The target is the guanine nucleotide exchange domain-containing protein of the archaeal translation elongation factor EF1B beta/delta subunit.

Target sequence: MGKVLTRLKVFPEEGTDLNELLERVKSVPGNNTAKIEDYVFGVKIIIASFVCEDSAAHDFEEEVKKVPGVSEVQVEEVGLIT

Starting minibinder: DEEVFEEFLERFSEIIREFRRFIDENGFSEEEKEALKEYFEKLFDEAKAASDPEDFDELLDRFMEEVEKEEDNEVRFLFRALIRALRKLLRAQ

Backbone model:
């Protein structure tokens, strides 16, 4: 009955077109939000959130890590949003 | 020559201050902060011994090797970004 929100920091590979990467991240099923944000030293990252049913265990970290152009993924938050 | 190196040191200090502010402002765990502090202290101690840009570039190579062993994804990415920023600054001389 409840929904689970997973928010991720998505760290791009060097040289990746961030607008193209953003669209690829948005194409992952369950994507709720995605935006490019400033990080540090002029580097930009993507902050993305995903929603799934709490009964349907979903590893968004692993799914997003497989997206071309992603170097690393860090889970920022996982929580119920019913 | 001397003027160029002094300008590098000033820009290096600015990058280090930006790095420290970012760490303070971005909600790292105490465990993450301790790891970041250890890497920073090692870099700073070795940087004080560097006498020219080539020594500094070799320092950054060694530091990168240590950073690649870091298991925390964000800490590893953050130090890669720091090292790249410093290397870019060094090579802009």
């Amino acid at each position: 009955m409840g929904k689970v929100l997973t928010r991720l920091k998505v760290f791009p590979e060097e040289g990746t077109d961030l607008n193209e990467l953003l669209e690829r991240v948005k194409s992952v099923p369950g994507n709720n939000t995605a935006k490019i944000e400033d990080y540090v030293f002029g580097v930009k990252i993507i902050i993305a959130s995903f929603v799934c049913e709490d009964s349907a265990a979903h590893d968004f970290e692993e799914e997003v890590k497989k997206v071309p152009g992603v170097s690393e993924v860090q889970v920022e938050e996982v929580g119920l949003i019913t | 020559d001397e003027e160029v190196f002094e300008e590098f040191l000033e820009r290096f200090s600015e990058i280090i201050r930006e790095f420290r502010r970012f760490i303070d402002e971005n909600g790292f765990s105490e465990e993450e902060k301790e790891a970041l502090k250890e890497y920073f202290e090692k870099l700073f101690d070795e940087a004080k011994a560097a006498s020219d840009p080539e020594d500094f570039d070799e320092l950054l190579d060694r530091f990168m090797e240590e950073v690649e062993k870091e298991e925390d994804n964000e800490v590893r990415f953050l130090f890669r970004a720091l090292i790249r920023a410093l290397r870019k600054l060094l090579r802009a001389q």

Every structure here, and every gain, loss or tie, is computed rather than measured.

## Variant 1

What does Glu18→Tyr/Arg76→Thr/Phe77→Met do? In binder helix 1, Glu18 hydrogen-bonds to the backbone of target Phe41. In helix 4, Arg76 pairs with target Glu72, and Phe77 lies against target Phe11, Pro12, Tyr39, Val43 and Ile45.

Result: Predicted affinity falls sharply, and the starting design remains the incumbent. No reliable complex emerges, perhaps because polar and aromatic anchors go together.

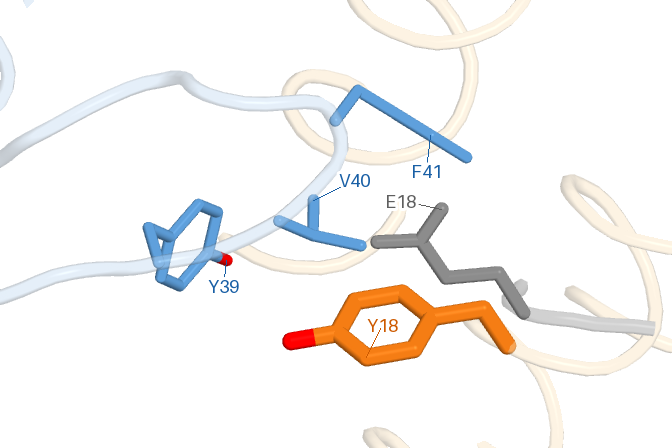
Glu18→Tyr overlaid on the earlier pose, with the old side chain gray, the new one orange, and target Tyr39, Val40 and Phe41 blue. In every panel, a dashed line is a polar contact in that particular model; the text follows the consensus of the predictions, so the two can differ.

## Variant 2

How does Phe77→Tyr/Ala81→Leu fare in helix 4? Phe77 occupies the hydrophobic patch around target Phe11, while Ala81 only grazes target Phe41 and Val43.

Result: Predicted binding is improved, and this becomes the incumbent. Tyr77 keeps a ring against target Phe11 and hydrogen-bonds to the backbone of target Pro12, while Leu81 reaches target Tyr39 and Val43. The added bond, the fuller packing or both may help.

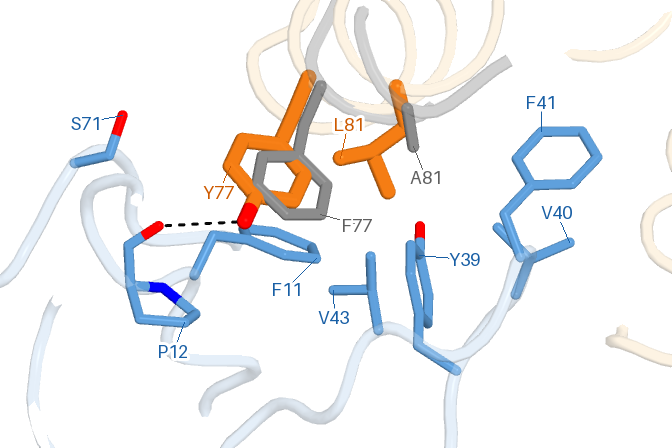
Phe77→Tyr/Ala81→Leu beside target Phe11, Pro12, Tyr39 and Val43.

## Variant 3

What follows from Phe19→Leu/Glu32→Arg/Ala85→Glu? Phe19 (helix 1) and Ala85 (helix 4) touch target Phe41; Glu32 (helix 2) has no lasting target contact.

Result: The variant outperforms the incumbent in silico and takes its place. Leu19 and Glu85 still meet target Phe41, which now contacts binder Leu81 instead of Leu82. The fit around that ring may be better, though no replacement is isolated.

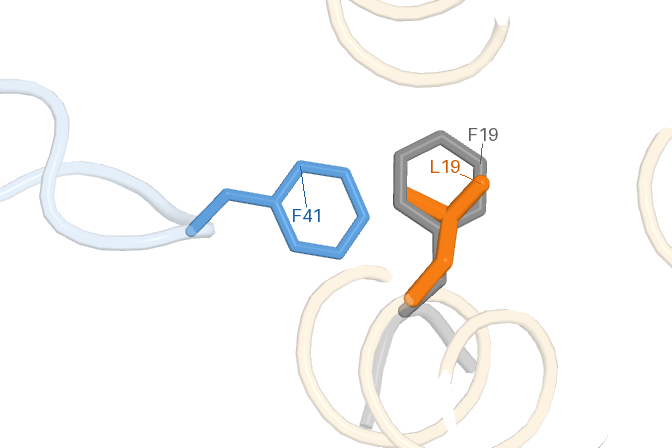
Phe19→Leu next to target Phe41.

## Variant 4

Does Glu3→Leu/Gly27→Asp/Asn73→Pro matter? Glu3 (helix 1) and Gly27 (a loop) lie outside the interface. Asn73 (helix 4) hydrogen-bonds to the target's Glu61 and Val73 backbone.

Result: Predicted binding is essentially unchanged, so the incumbent stays. Pro73 rests against target Glu72, Val73 and Gln74, and binder Asp72 gains a hydrogen bond to that glutamine, possibly offsetting the lost bonds.

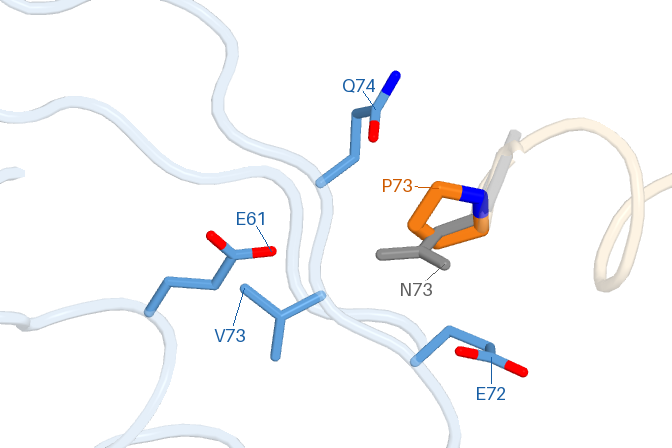
Asn73→Pro with target Glu61, Glu72, Val73 and Gln74.

## Variant 5

What about Leu19→Met/Asn73→Arg/Leu81→Met? Both leucines touch target Phe41, Leu81 also meets target Tyr39 and Val43, and Asn73 bonds to target Glu61.

Result: The modelled interaction gets weaker. Arg73 forms salt bridges with target Glu61 and Glu62, but Met81 retains only target Val43. Lost hydrophobic packing may outweigh the new charge pairs.

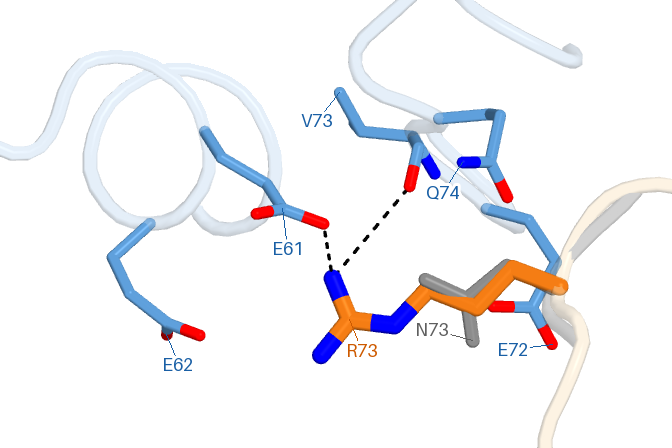
Asn73→Arg near target Glu61, Glu62 and Glu72.

## Variant 6

How does helix 1 take Glu18→Ala/Leu19→Met/Phe22→Tyr? Glu18 and Leu19 contact target Phe41, and Phe22 covers target Tyr39 and Val40.

Result: This variant is predicted to bind more weakly. Met19 and Tyr22 keep the same partners, whereas Ala18 loses touch with the target. That gap could be responsible, as could the methionine's flexibility or the added hydroxyl.

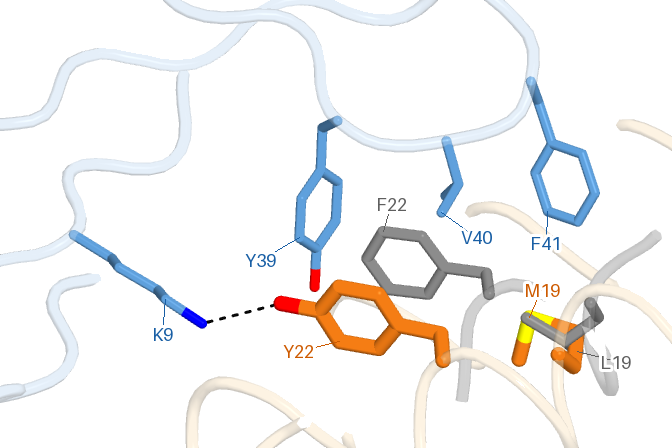
Phe22→Tyr/Leu19→Met alongside target Tyr39, Val40 and Phe41.

## Variant 7

What happens with Asn73→Tyr/Tyr77→Met/Leu81→Ala? In helix 4, Asn73 and Tyr77 hydrogen-bond to the target backbone, and Leu81 contacts target Tyr39, Phe41 and Val43.

Result: Predicted binding is greatly reduced, with no dependable docking. Removing the ring and hydroxyl at binder position 77 while shrinking position 81 plausibly hollows out the interface.

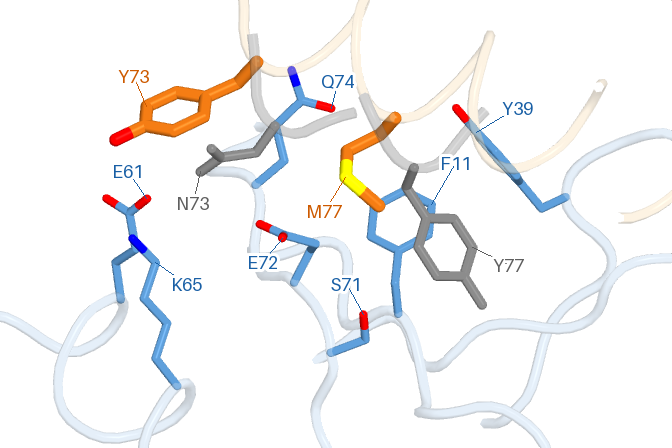
Tyr77→Met/Asn73→Tyr with target Phe11, Tyr39, Glu61 and Glu72.

## Variant 8

Where does Glu18→Asp/Asp72→Gln/Tyr77→Asn lead? Glu18 touches target Phe41, loop residue Asp72 brushes target Gln74, and Tyr77 sits among target Phe11, Pro12, Ser71 and Glu72.

Result: It heavily underperforms in silico, and its placement is uncertain. Asparagine can form hydrogen bonds but is probably too short to stand in for tyrosine, although the other replacements may contribute.

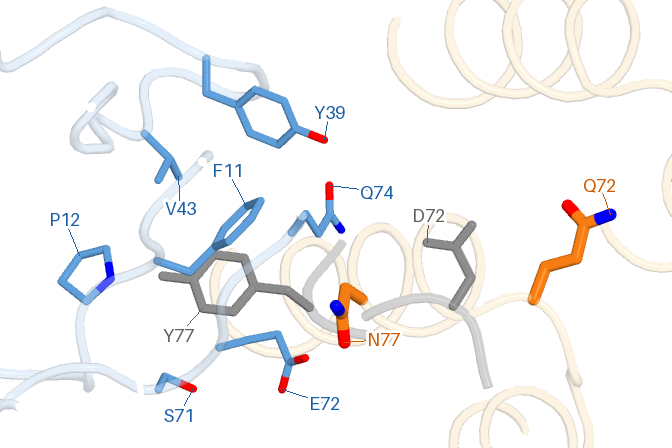
Tyr77→Asn/Asp72→Gln near target Phe11, Pro12 and Gln74.

## Variant 9

What is the effect of Phe22→Leu/Tyr77→His/Leu81→Arg? Phe22 and Leu81 share target Tyr39, while Tyr77 bonds to target Pro12.

Result: The modelled interaction gets much weaker, leaving no trustworthy arrangement. Two smaller side chains and a charge facing a hydrophobic patch are all plausible causes.

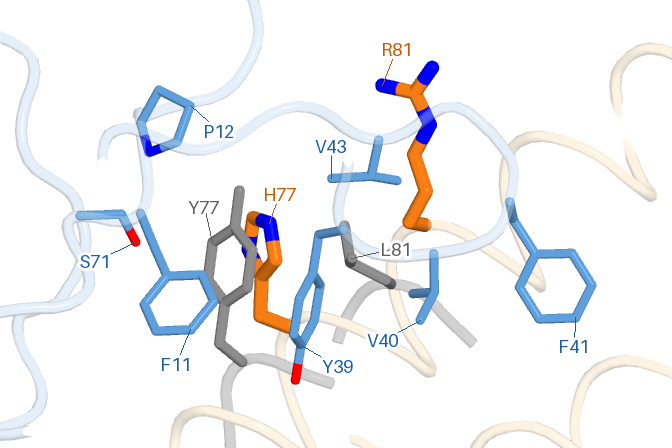
Tyr77→His/Leu81→Arg beside target Phe11, Pro12, Tyr39 and Val43.

## Variant 10

How does Ile15→Met/Asn73→Pro/Phe79→Met compare? Ile15 (helix 1) touches target Phe41, Asn73 bonds to target Glu61 and Val73, and Phe79 (helix 4) has no regular target partner.

Result: Predicted affinity rises, making this the incumbent. Pro73 lies along target Glu72, Val73 and Gln74, and Met15 keeps target Phe41. Binder Leu19 gains target Val40, and binder Leu82 takes over from Leu81 at target Phe41. Since Pro73 brought no net gain in variant 4, the methionines may contribute, perhaps by adjusting helix packing.

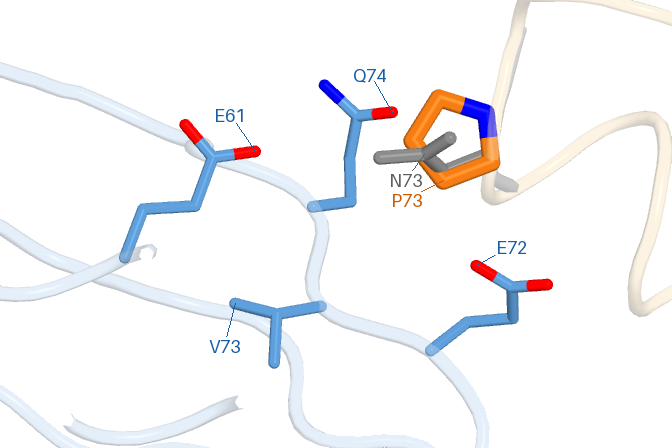
Asn73→Pro beside target Glu61, Glu72, Val73 and Gln74.

## Variant 11

What does Glu2→Asn/Glu66→Leu/Arg80→Lys change? The glutamates, in helices 1 and 3, are off the interface; Arg80 (helix 4) forms a salt bridge with target Glu72.

Result: Predicted affinity holds about level, and the incumbent is kept. Lys80 only skims target Glu72, suggesting that this bridge is dispensable while binder Arg76 supplies another.

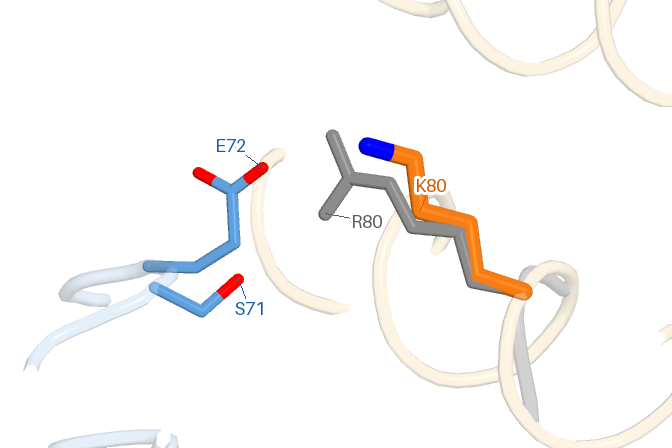
Arg80→Lys near target Ser71 and Glu72.

## Variant 12

What comes of Glu74→Tyr/Leu82→Met in helix 4? Glu74 makes a salt bridge with target Lys9, hydrogen-bonds to target Tyr39, and touches target Phe11 and Gln74. Leu82 meets target Phe41.

Result: Predicted affinity falls steeply. Tyr74 retains only target Gln74, while Met82 keeps its partner, so the lost polar network is the likelier cause.

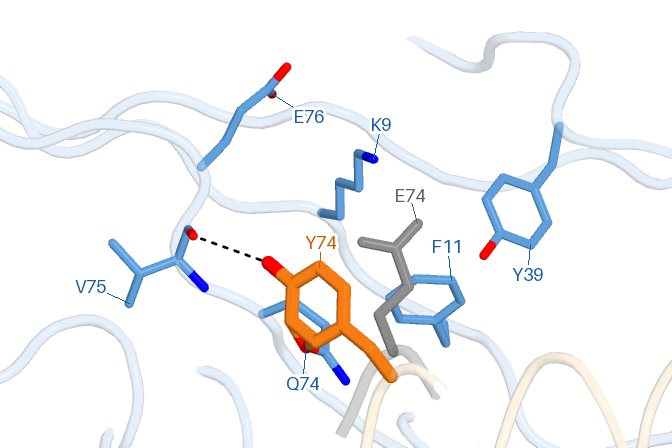
Glu74→Tyr with target Lys9, Phe11, Tyr39 and Gln74.

## Variant 13

How does Met15→Tyr/Phe22→Tyr/Glu74→Gln perform? Met15 touches target Phe41, Phe22 meets target Tyr39 and Val40, and Glu74 pairs with target Lys9.

Result: Predicted binding is reduced. Both tyrosines preserve those contacts, and Gln74 hydrogen-bonds to target Lys9 and Tyr39 without a salt bridge. The missing charge may matter, though the tyrosines could also cost something.

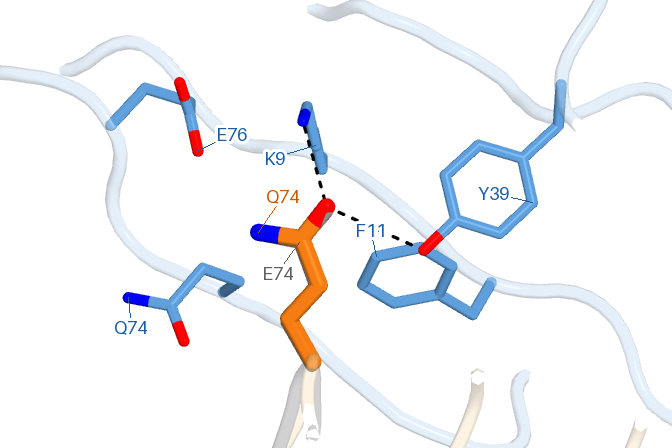
Glu74→Gln beside target Lys9, Phe11 and Tyr39.

## Variant 14

Does Glu3→Leu/Glu54→Arg make a difference? Neither glutamate, in helices 1 and 3, consistently touches the target.

Result: The modelled interaction stays much the same, and neither replacement is kept. The new side chains also sit outside the interface, which probably explains the tie.

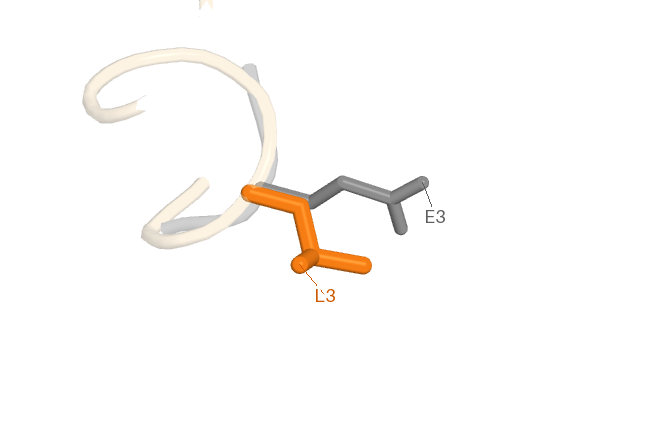
Glu3→Leu, with no target residue close enough to draw.

## Variant 15

And Gly27→Asp/Phe44→Glu? Loop residue Gly27 and Phe44 in helix 2 both lack stable target contacts.

Result: Predicted binding is about unchanged, and the incumbent stands. Neither new carboxylate engages the target, so the added charge seems to matter little.

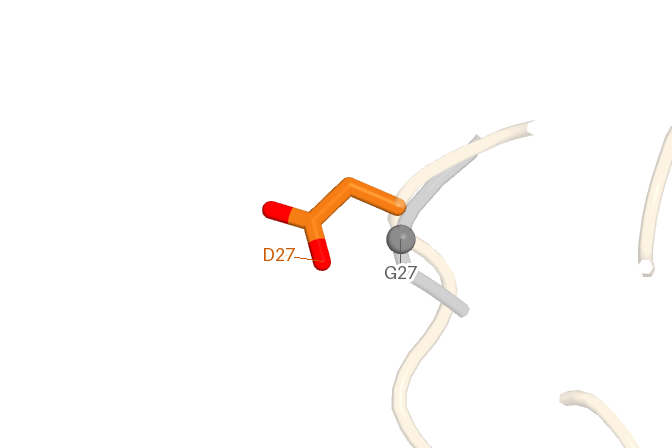
Gly27→Asp, with no target residue within drawing range.

## Variant 16

What does Phe22→Leu/Leu78→Ala/Glu85→Lys bring? Phe22 and, from helix 4, Leu78 press against target Tyr39, while Glu85 touches target Phe41.

Result: The variant is predicted to bind far more weakly. Leu22 disengages, Ala78 and Lys85 make only glancing contact, and binder Met15 and Glu18 leave target Phe41. Reduced bulk around target Tyr39 may let helix 1 shift.

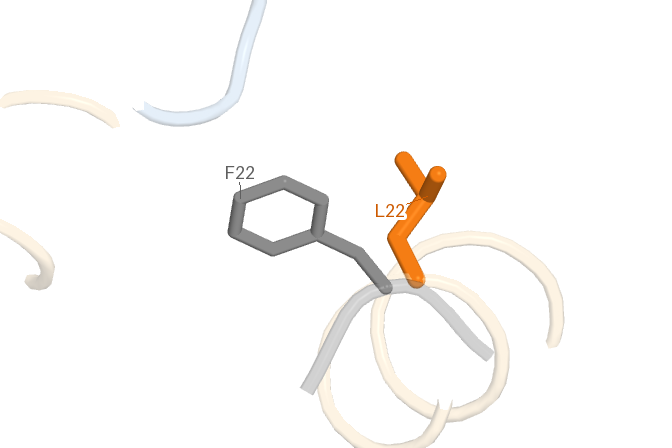
Phe22→Leu, with the old binder overlaid on the new pose and no target residue near enough to draw.

## Variant 17

How does helix 4 respond to Glu74→Asp/Arg84→Met/Glu85→Asn? Glu74 and Arg84 form salt bridges with target Lys9 and Glu14 respectively, and Glu85 contacts target Phe41.

Result: It underperforms the incumbent in silico. Asp74 keeps its bridge, but Met84 cannot pair with the charge of target Glu14, Asn85 scarcely reaches target Phe41, and binder Tyr77 loses some packing. Several small losses may add up.

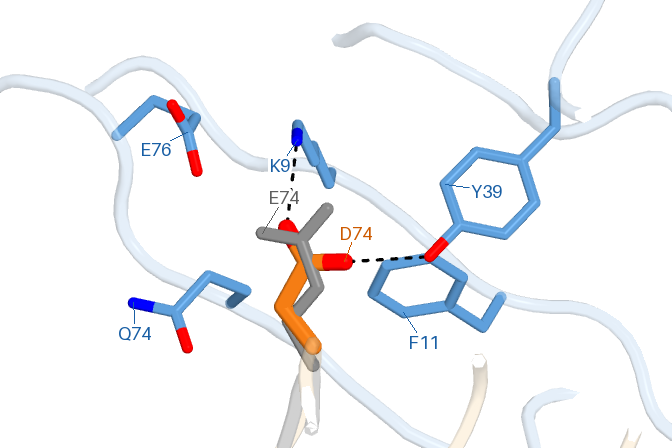
Glu74→Asp near target Lys9, Phe11 and Tyr39.

## Variant 18

What about Phe22→Ser/Glu74→Tyr? Phe22 covers target Tyr39 and Val40, and Glu74 links target Lys9 and Tyr39.

Result: Predicted binding is severely reduced, and no clear binding mode appears. Losing both a hydrophobic anchor and a charge pair is the probable explanation.

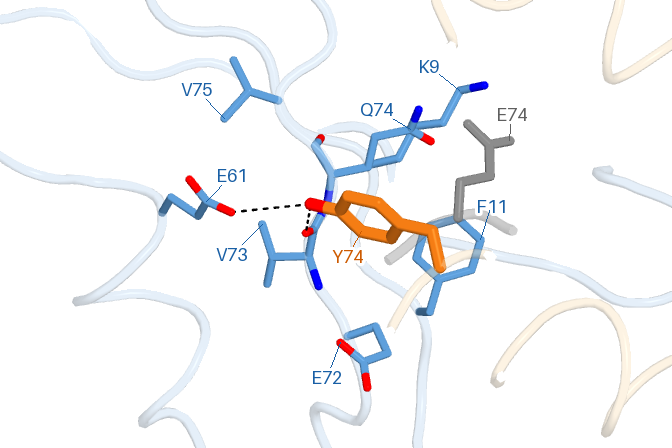
Glu74→Tyr with target Lys9, Phe11, Glu72 and Gln74.

## Variant 19

How does Met15→Trp/Phe22→Trp/Leu82→Met fare? Met15 and Leu82 contact target Phe41, while Phe22 rests on target Tyr39 and Val40.

Result: The modelled interaction gets far weaker. Trp22 keeps its partners, but Trp15 and Met82 hardly meet target Phe41, and binder Leu19 loses target Val40. The bulky rings may prevent close packing.

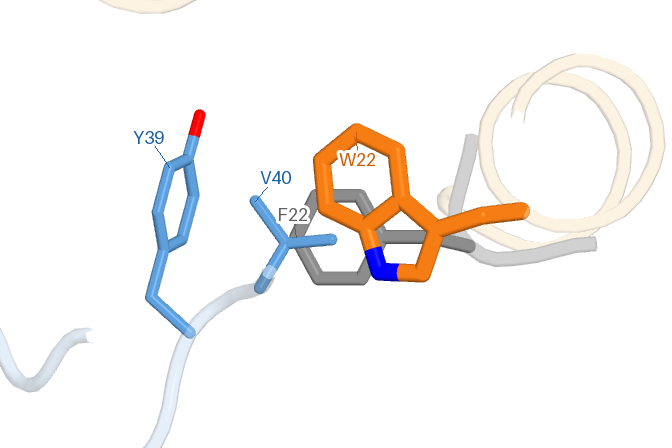
Phe22→Trp beside target Tyr39 and Val40.

## What does this target want from a binder?

The best design is variant 10, predicted to bind far more tightly than the start. It carries Ile15→Met/Phe19→Leu/Glu32→Arg/Asn73→Pro/Phe77→Tyr/Phe79→Met/Ala81→Leu/Ala85→Glu.

Final sequence: DEEVFEEFLERFSEMIRELRRFIDENGFSEERKEALKEYFEKLFDEAKAASDPEDFDELLDRFMEEVEKEEDPEVRYLMRLLIRELRKLLRAQ

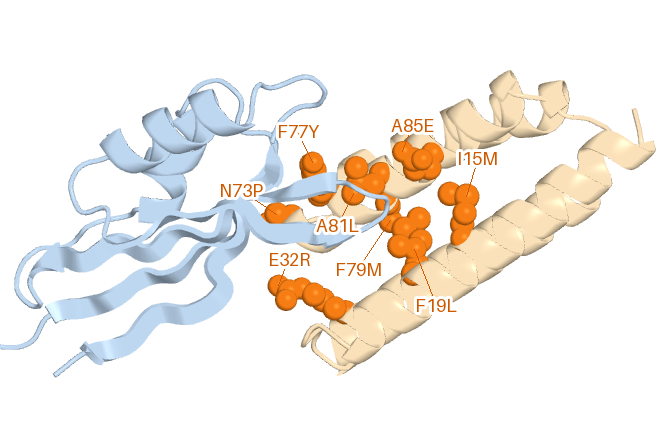
The final complex, with the target pale blue, the binder pale orange and side chains that differ from the start as orange spheres.

The predictions favor close hydrophobic packing over target Tyr39, Val40, Phe41 and Val43. The binder supplies it through Phe22, Met15 and leucines at 19, 78, 81 and 82, flanked by Glu18 and Glu85. They also favor a tyrosine at binder position 77, with its ring on target Phe11 and a hydrogen bond to the backbone of target Pro12, and a glutamate at 74 for target Lys9 and Tyr39. Binder Arg76 and Arg84 complement target Glu72 and Glu14, while binder Pro73 fits against a target strand.

Because replacements came in groups, individual preferences remain inferences. On the binder, the predictions argue against methionine, asparagine or histidine at 77, losing the charge at 74, shrinking or enlarging Phe22, large rings at 15, and trading away the leucines at 78 and 81. Replacements confined to positions outside the interface make little predicted difference.